# Designing a minibinder for the ribosomal silencing factor RsfS

The surface in question spans the face of several strands, an adjoining helical stretch and nearby loops, and mixes aromatic and aliphatic side chains with acidic ones. It belongs to the ribosomal silencing factor RsfS from Alphaproteobacteria, and a 79-residue minibinder covers it with its first and third helices. Every structure and outcome here is a computed prediction, with no experiment behind it.

Target sequence: MNIQAASATSNTSPTKKSKFKESSDTLLNCIIKSLSENKAEDITTIDLRGRTSIGDFMVVASGRSTRQVSSISQKLVDILKTDLGRLSKVEGKDAGDWVLIDTGDIIVHVFRPEVREFYQIEKMWAPMDHK

Starting binder: QKSKSPEGAPRFIVYVQEMLDIIGNLLEEKLEESEELREIYKEYEEKKEEFKDKYEKNELNSEEARKIMKDLAKLLKRL

Each step makes changes to the running best, initially the starting binder, and is judged against it.

## Step 1

Q: Binder Phe12 lies against target Glu91, Trp98 and Leu100, with a backbone hydrogen bond to Glu91. Binder Ile22 touches target Met124. Does F12Y + I22V give the target a stronger partner?

A: No, a weaker one is predicted. The complex has no reliable placement, so new contacts cannot be read. The added hydroxyl may suit a largely nonpolar site poorly, or valine may be too short to cover Met124.

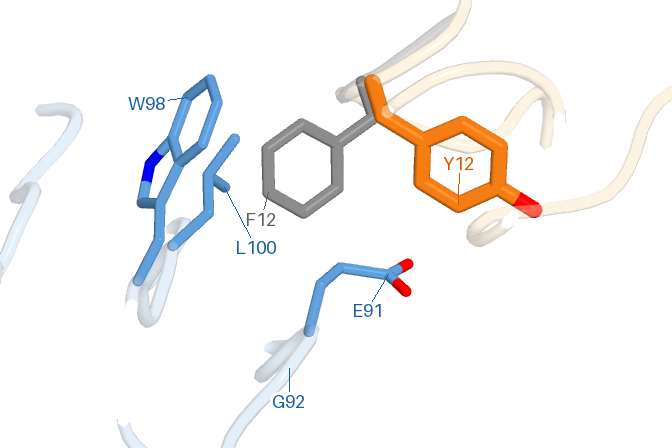
F12Y near target Glu91, Trp98 and Leu100, with the old side chain gray, the new one orange and target residues blue. In every panel, a dashed line is a polar contact in that particular model; some don't hold up in repeat predictions, and the text doesn't count them.

## Step 2

Q: Binder Glu18 hydrogen-bonds to target Thr52 and touches Ile54 and Trp125. Would F12Y + E18L, which also revisits the ring beside target Trp98, hurt how the binder sticks?

A: Yes, it is predicted to hurt badly. Again the binder's position is uncertain. Leucine cannot make the side-chain hydrogen bond to Thr52, a plausible cost, though Tyr12 may share the blame.

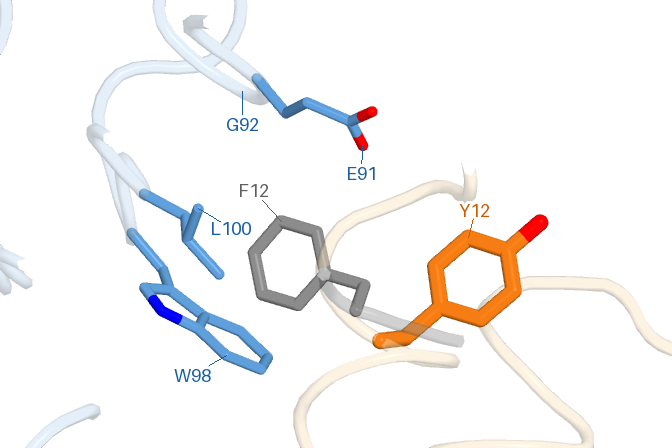
F12Y beside target Glu91, Gly92, Trp98 and Leu100.

## Step 3

Q: Binder Ile22 meets target Met124, and binder Lys77 meets target Phe118. If we make I22V + K77M, do we lose affinity?

A: Yes, predicted affinity falls, and no trustworthy pose emerges. Val22 has now appeared in two weaker designs, which suggests that the larger isoleucine is useful, but valine is never tested alone.

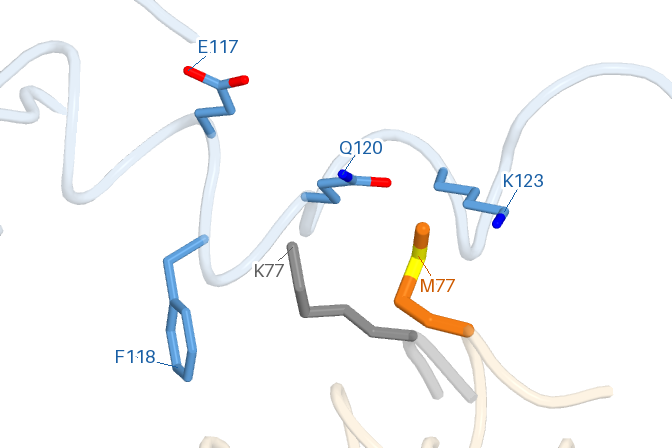
K77M with target Glu117, Phe118, Gln120 and Lys123.

## Step 4

Q: Binder Ser62 hydrogen-bonds to target Glu91, while binder Arg66 forms a salt bridge with target Asp97 and rests on Trp98. Does S62K + R66L make a stronger partner than the running best?

A: No, the prediction is a weaker one, without a dependable docking. Lysine might seem a good match for Glu91, but the pair gives up both a short hydrogen-bonding side chain and the charge facing Asp97. Either could matter.

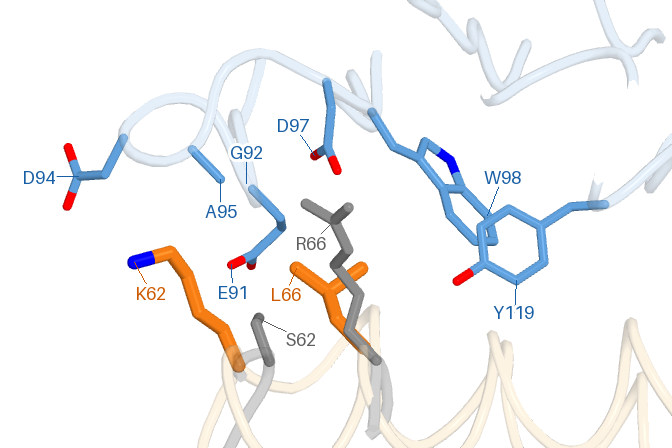
S62K and R66L near target Glu91, Asp97 and Trp98.

## Step 5

Q: Binder Arg66 and Met69 both touch target Trp98, and Arg66 also pairs with target Asp97. Would R66M + M69S hurt binding?

A: Yes, it is expected to hurt, and the arrangement of the chains is unresolved. Methionine, like leucine, cannot form the salt bridge, and serine offers little surface to the tryptophan ring. Both are likely costs.

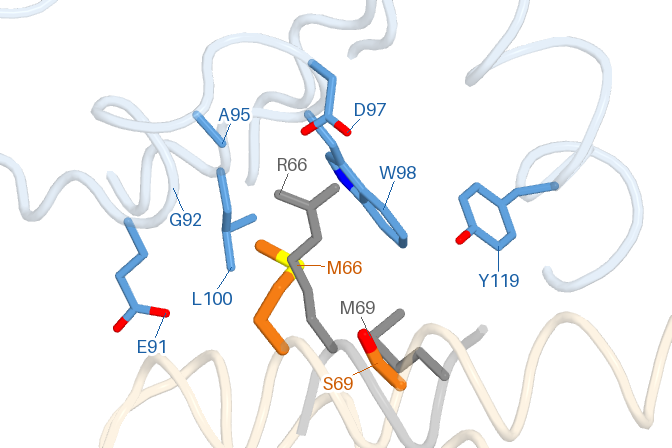
R66M and M69S near target Asp97, Trp98 and Tyr119.

## Step 6

Q: Binder Lys74 and Lys77 both lie against target Phe118. If we make K74F + K77L, do we lose affinity?

A: Yes, modelled affinity falls, with no clear pose to explain why. Lysine can lay its carbon chain against a ring while keeping its charged tip in water, which may suit this spot better than purely greasy side chains.

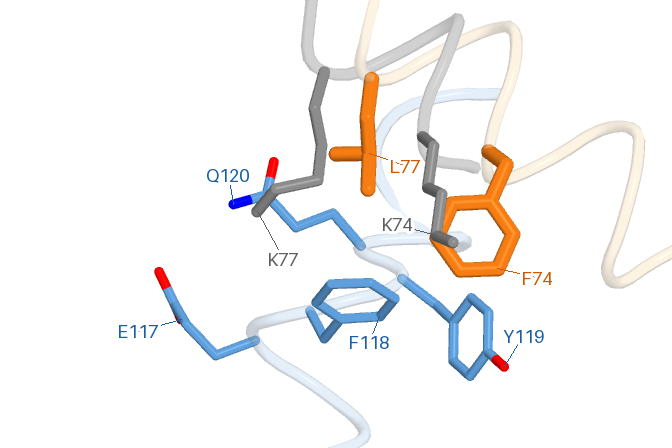
K74F and K77L around target Phe118, with Glu117, Tyr119 and Gln120.

## Step 7

Q: Binder Tyr15 touches target Ile54, Met58, Leu100, Ile107 and His109, and hydrogen-bonds to His109. Binder Lys77 borders target Phe118. Does Y15Q + K77F give a stronger partner?

A: No, a far weaker one is predicted, and its contacts cannot be assigned reliably. Glutamine probably puts too polar a group into a hydrophobic patch. Another nonpolar replacement of Lys77 may add to the loss.

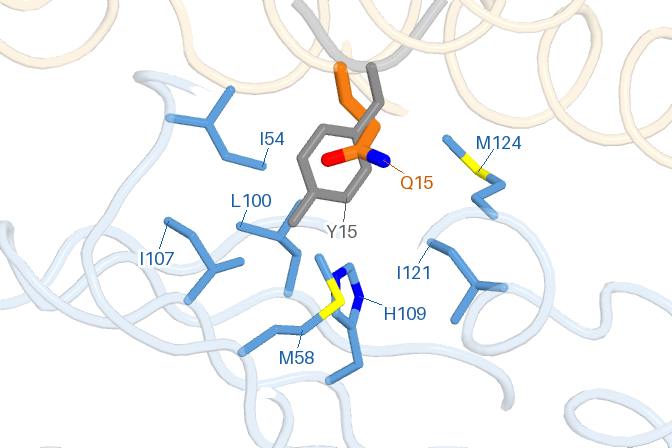
Y15Q among target Ile54, Met58, Leu100, Ile107 and His109.

## Step 8

Q: Binder Arg11 forms a salt bridge with target Asp102, hydrogen-bonds to the backbone of Ile54 and touches Leu100 and Ile107. Its own backbone bonds to target Glu91. Binder Lys70 touches target Phe118 and Tyr119. Would R11M + K70P hurt binding?

A: No, it should help, according to the prediction, and both changes enter the running best. Met11 keeps the backbone bond and lies against Ile54, Leu100 and Asp102, while Pro70 still meets Phe118 and Tyr119. Binder Met69 gains contact with Tyr119, and binder Glu18 loses target Trp125.

Methionine may suit the mostly nonpolar surroundings well enough to offset the lost salt bridge, and proline may offer a compact surface to the aromatic rings. Their contributions cannot be separated.

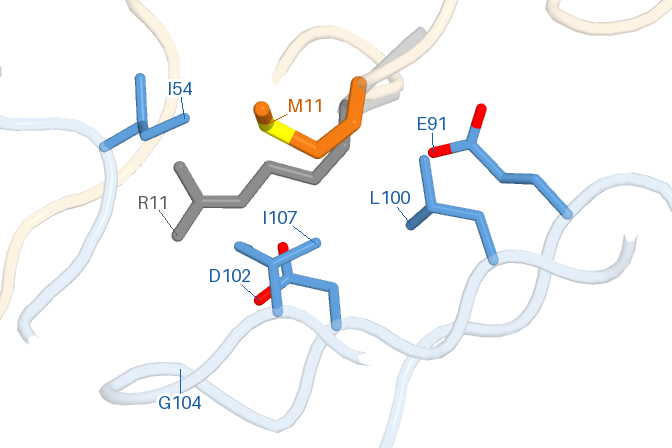
R11M with target Ile54, Glu91, Leu100, Asp102 and Ile107.

## Step 9

Q: Binder Tyr15 now touches target Ile54, Leu100 and Trp125 and hydrogen-bonds to His109. Binder Leu76 has no lasting target contact. If we make Y15L + L76W, do we lose affinity?

A: No, we gain a great deal of predicted affinity, and both changes are carried forward. Leu15 touches Leu100 and Trp125, while Trp76 reaches target Gln120, Lys123 and Met124. Binder Met11 picks up target Ile107, and binder Glu18 regains Trp125.

The large indole ring probably covers surface that leucine could not reach. Leu15 is smaller than tyrosine but, unlike glutamine, nonpolar, and the His109 hydrogen bond appears dispensable in this combination.

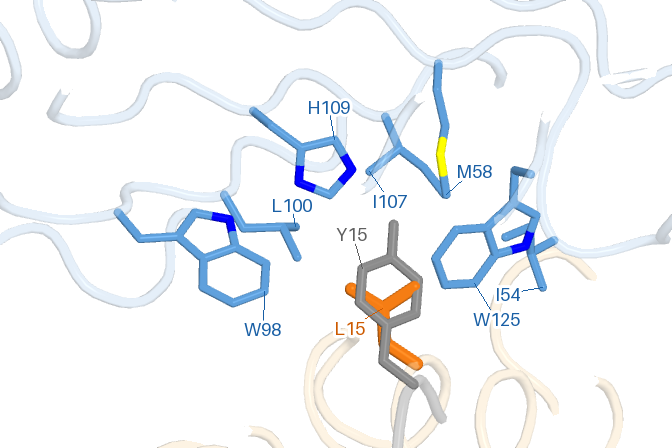
Y15L with target Ile54, Leu100, His109 and Trp125.

## Step 10

Q: Binder Ser5 sits in a loop with no regular target contact, and binder Ala73 touches target Phe118 and Tyr119. Does S5D + A73V give the target a stronger partner?

A: Yes, a stronger partner is predicted, and this becomes the running best. Val73 meets the same rings, Asp5 stays out of the interface, and binder Leu15 loses target Leu100. A modestly larger side chain may fill the space by the rings more snugly, although an indirect effect of Asp5 remains possible.

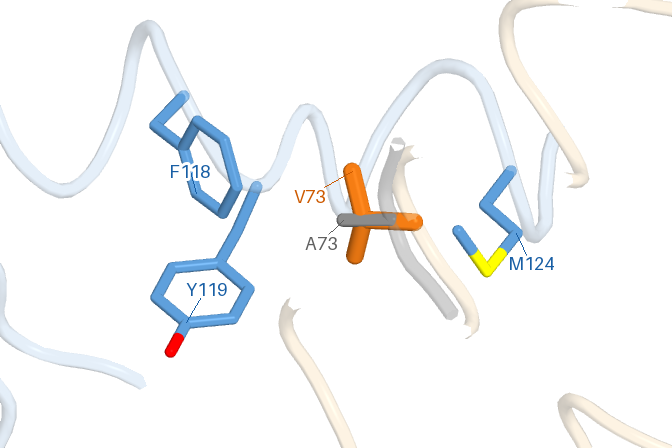
A73V beside target Phe118, Tyr119 and Met124.

## Step 11

Q: Binder Phe12 still lies against target Glu91, Trp98 and Leu100, while binder Leu27 is outside the interface. Would F12I + L27I hurt binding?

A: Yes, it is predicted to hurt. Ile12 keeps the same neighbors and backbone bond, and Ile27 makes no target contact. Binder Leu15 regains Leu100, but binder Arg66 trades its salt bridge with target Asp97 for hydrogen bonds to the backbones of Glu91 and Trp98. Together with the tyrosine results, this hints that the site prefers a plain aromatic ring, though Ile27 could also disturb the binder's helix.

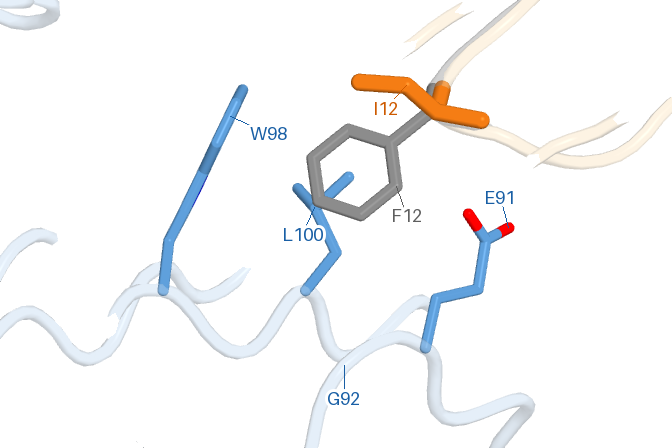
F12I next to target Glu91, Trp98 and Leu100.

## Step 12

Q: Neither binder Ser3, in a loop, nor binder Asp53, in the second helix, has a stable target contact. If we make S3L + D53E, do we lose affinity?

A: No, predicted affinity is about the same, and the running best stays. Neither new residue engages the target, which probably explains the indifference.

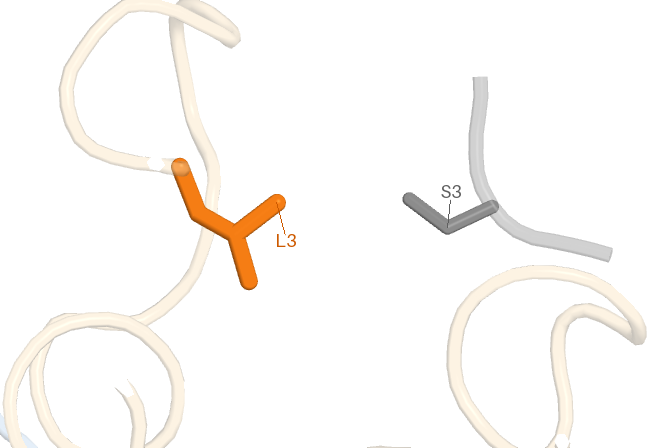
S3L, with the old binder overlaid on the new pose and no target residue near enough to draw.

## Step 13

Q: Binder Tyr41, in the second helix, also lacks a steady target contact, like Ser3. Does S3L + Y41K make a stronger partner?

A: No, a roughly equivalent one is predicted, so neither change is kept. Both positions stay out of the interface. Binder Leu15 touches target Leu100 again, with no evident benefit.

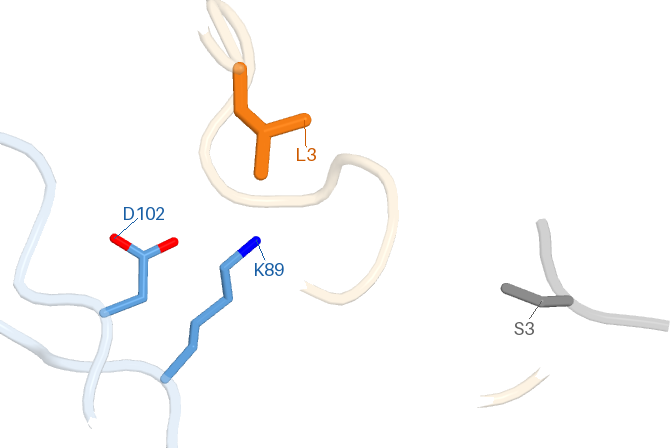
S3L near target Lys89 and Asp102, with the old binder overlaid on the new pose.

## Step 14

Q: Binder Met11 touches target Leu100 and Ile107 and makes a backbone bond to Glu91. Binder Trp76 covers target Gln120, Lys123 and Met124. Would M11F + W76F hurt binding?

A: Yes, it is predicted to hurt severely. Phe11 keeps its predecessor's contacts and adds target Ile54 and Asp102, and binder Leu15 gains target Trp98 and Leu100. Phe76, however, loses Gln120. The smaller ring may cover too little at position 76, or a rigid ring may fit position 11 less well than flexible methionine. Added contacts do not guarantee a better fit.

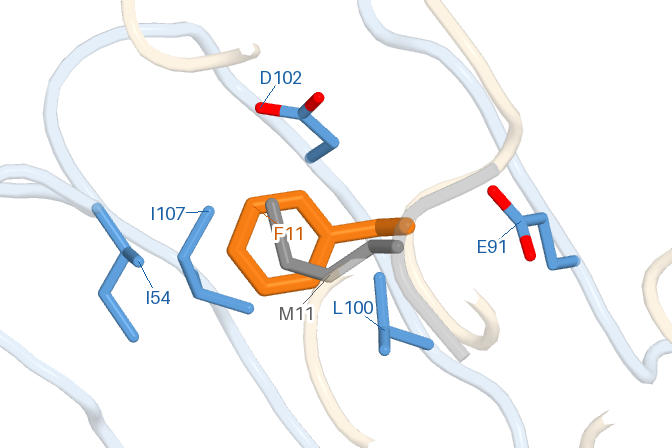
M11F among target Ile54, Glu91, Leu100, Asp102 and Ile107.

## Step 15

Q: Binder Pro70 touches target Phe118, and binder Val73 touches target Phe118 and Tyr119. If we make P70W + V73Y, do we lose affinity?

A: Yes, computed affinity falls sharply, and the binder shifts. Trp70 meets both rings, while Tyr73 leaves them and hydrogen-bonds to target Gln120. Binder Trp76 loses Gln120, binder Ser62 loses its bond to target Glu91, and binder Lys77 loses its bond to the Phe118 backbone. Binder Leu15 regains target Leu100. The bulky pair probably pushes the third helix out of place.

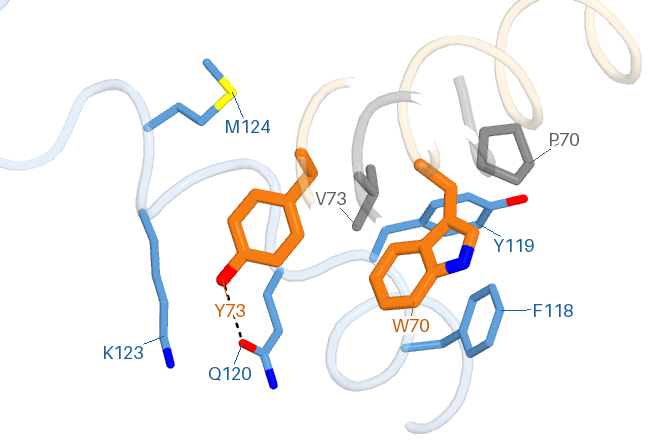
P70W and V73Y near target Phe118, Tyr119 and Gln120.

## Step 16

Q: Binder Glu29 only grazes target His130, and binder Pro70 rests against target Phe118. Does E29I + P70K give a stronger partner?

A: No, a weaker one is predicted. Ile29 has no persistent target contact, and Lys70 still touches Phe118, so the contacts explain little. The result fits a preference for compact proline over lysine or tryptophan, but Ile29 may contribute.

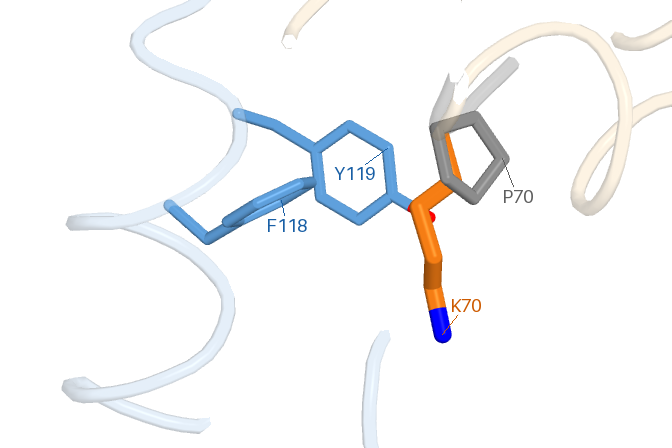
P70K beside target Phe118 and Tyr119.

## Step 17

Q: Binder Leu26, in the first helix, makes no steady target contact, and binder Ser62 hydrogen-bonds to target Glu91. Would L26N + S62T hurt binding?

A: Yes, a large loss is predicted. Thr62 keeps the hydrogen bond, Asn26 stays off the target, binder Leu15 gains target Leu100, and binder Lys77 gains target Gln120. These contacts do not account for the loss. Polar asparagine may weaken the binder's own fold.

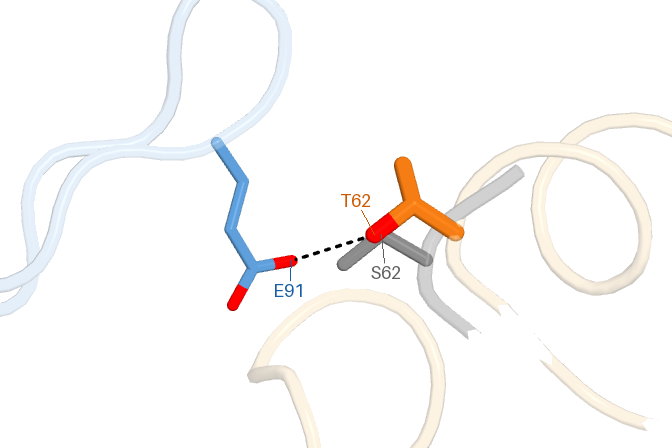
S62T next to target Glu91.

## What this target wants

The best design overall comes from step 10 and carries S5D + R11M + Y15L + K70P + A73V + L76W. It is predicted to bind far better than the starting binder, with a confidently modelled interface.

Final binder: QKSKDPEGAPMFIVLVQEMLDIIGNLLEEKLEESEELREIYKEYEEKKEEFKDKYEKNELNSEEARKIMPDLVKLWKRL

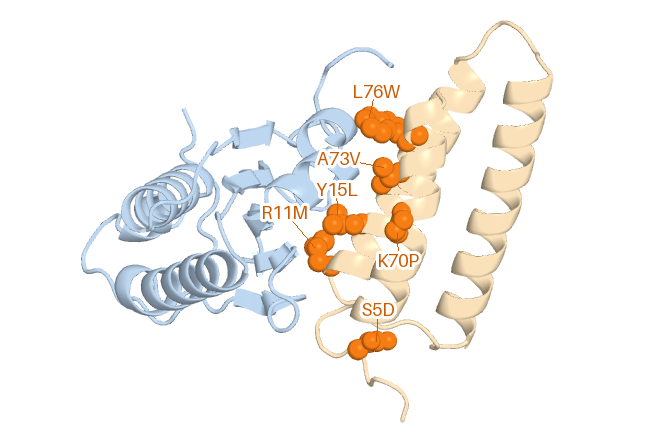
The final complex, with the target pale blue, the binder pale orange and side chains that differ from the start as orange spheres.

Because the changes come in pairs, preferences at single positions are inferences. On the binder's first helix, the predictions favor a nonpolar face: flexible Met11 against target Leu100 and Ile107, aromatic Phe12 against target Trp98 and Leu100, and Leu15, Met19 and Ile22 around target Trp125 and Met124. Binder Val14 covers target Ile54, and binder Glu18 supplies a hydrogen bond to target Thr52.

On the third helix, they favor keeping binder Ser62 and Arg66 as polar partners for target Glu91 and Asp97, with binder Met69 against target Trp98. Compact Pro70 and Val73 suit the target's Phe118 and Tyr119 patch, with binder Lys74 and Lys77 alongside Phe118. Large Trp76 spans target Gln120, Lys123 and Met124.

The predictions disfavor designs that crowd binder positions 70 and 73, shrink Trp76, replace Phe12, put a polar residue at 15 or 26, or swap Glu18, Arg66, Lys74 or Lys77 for nonpolar side chains.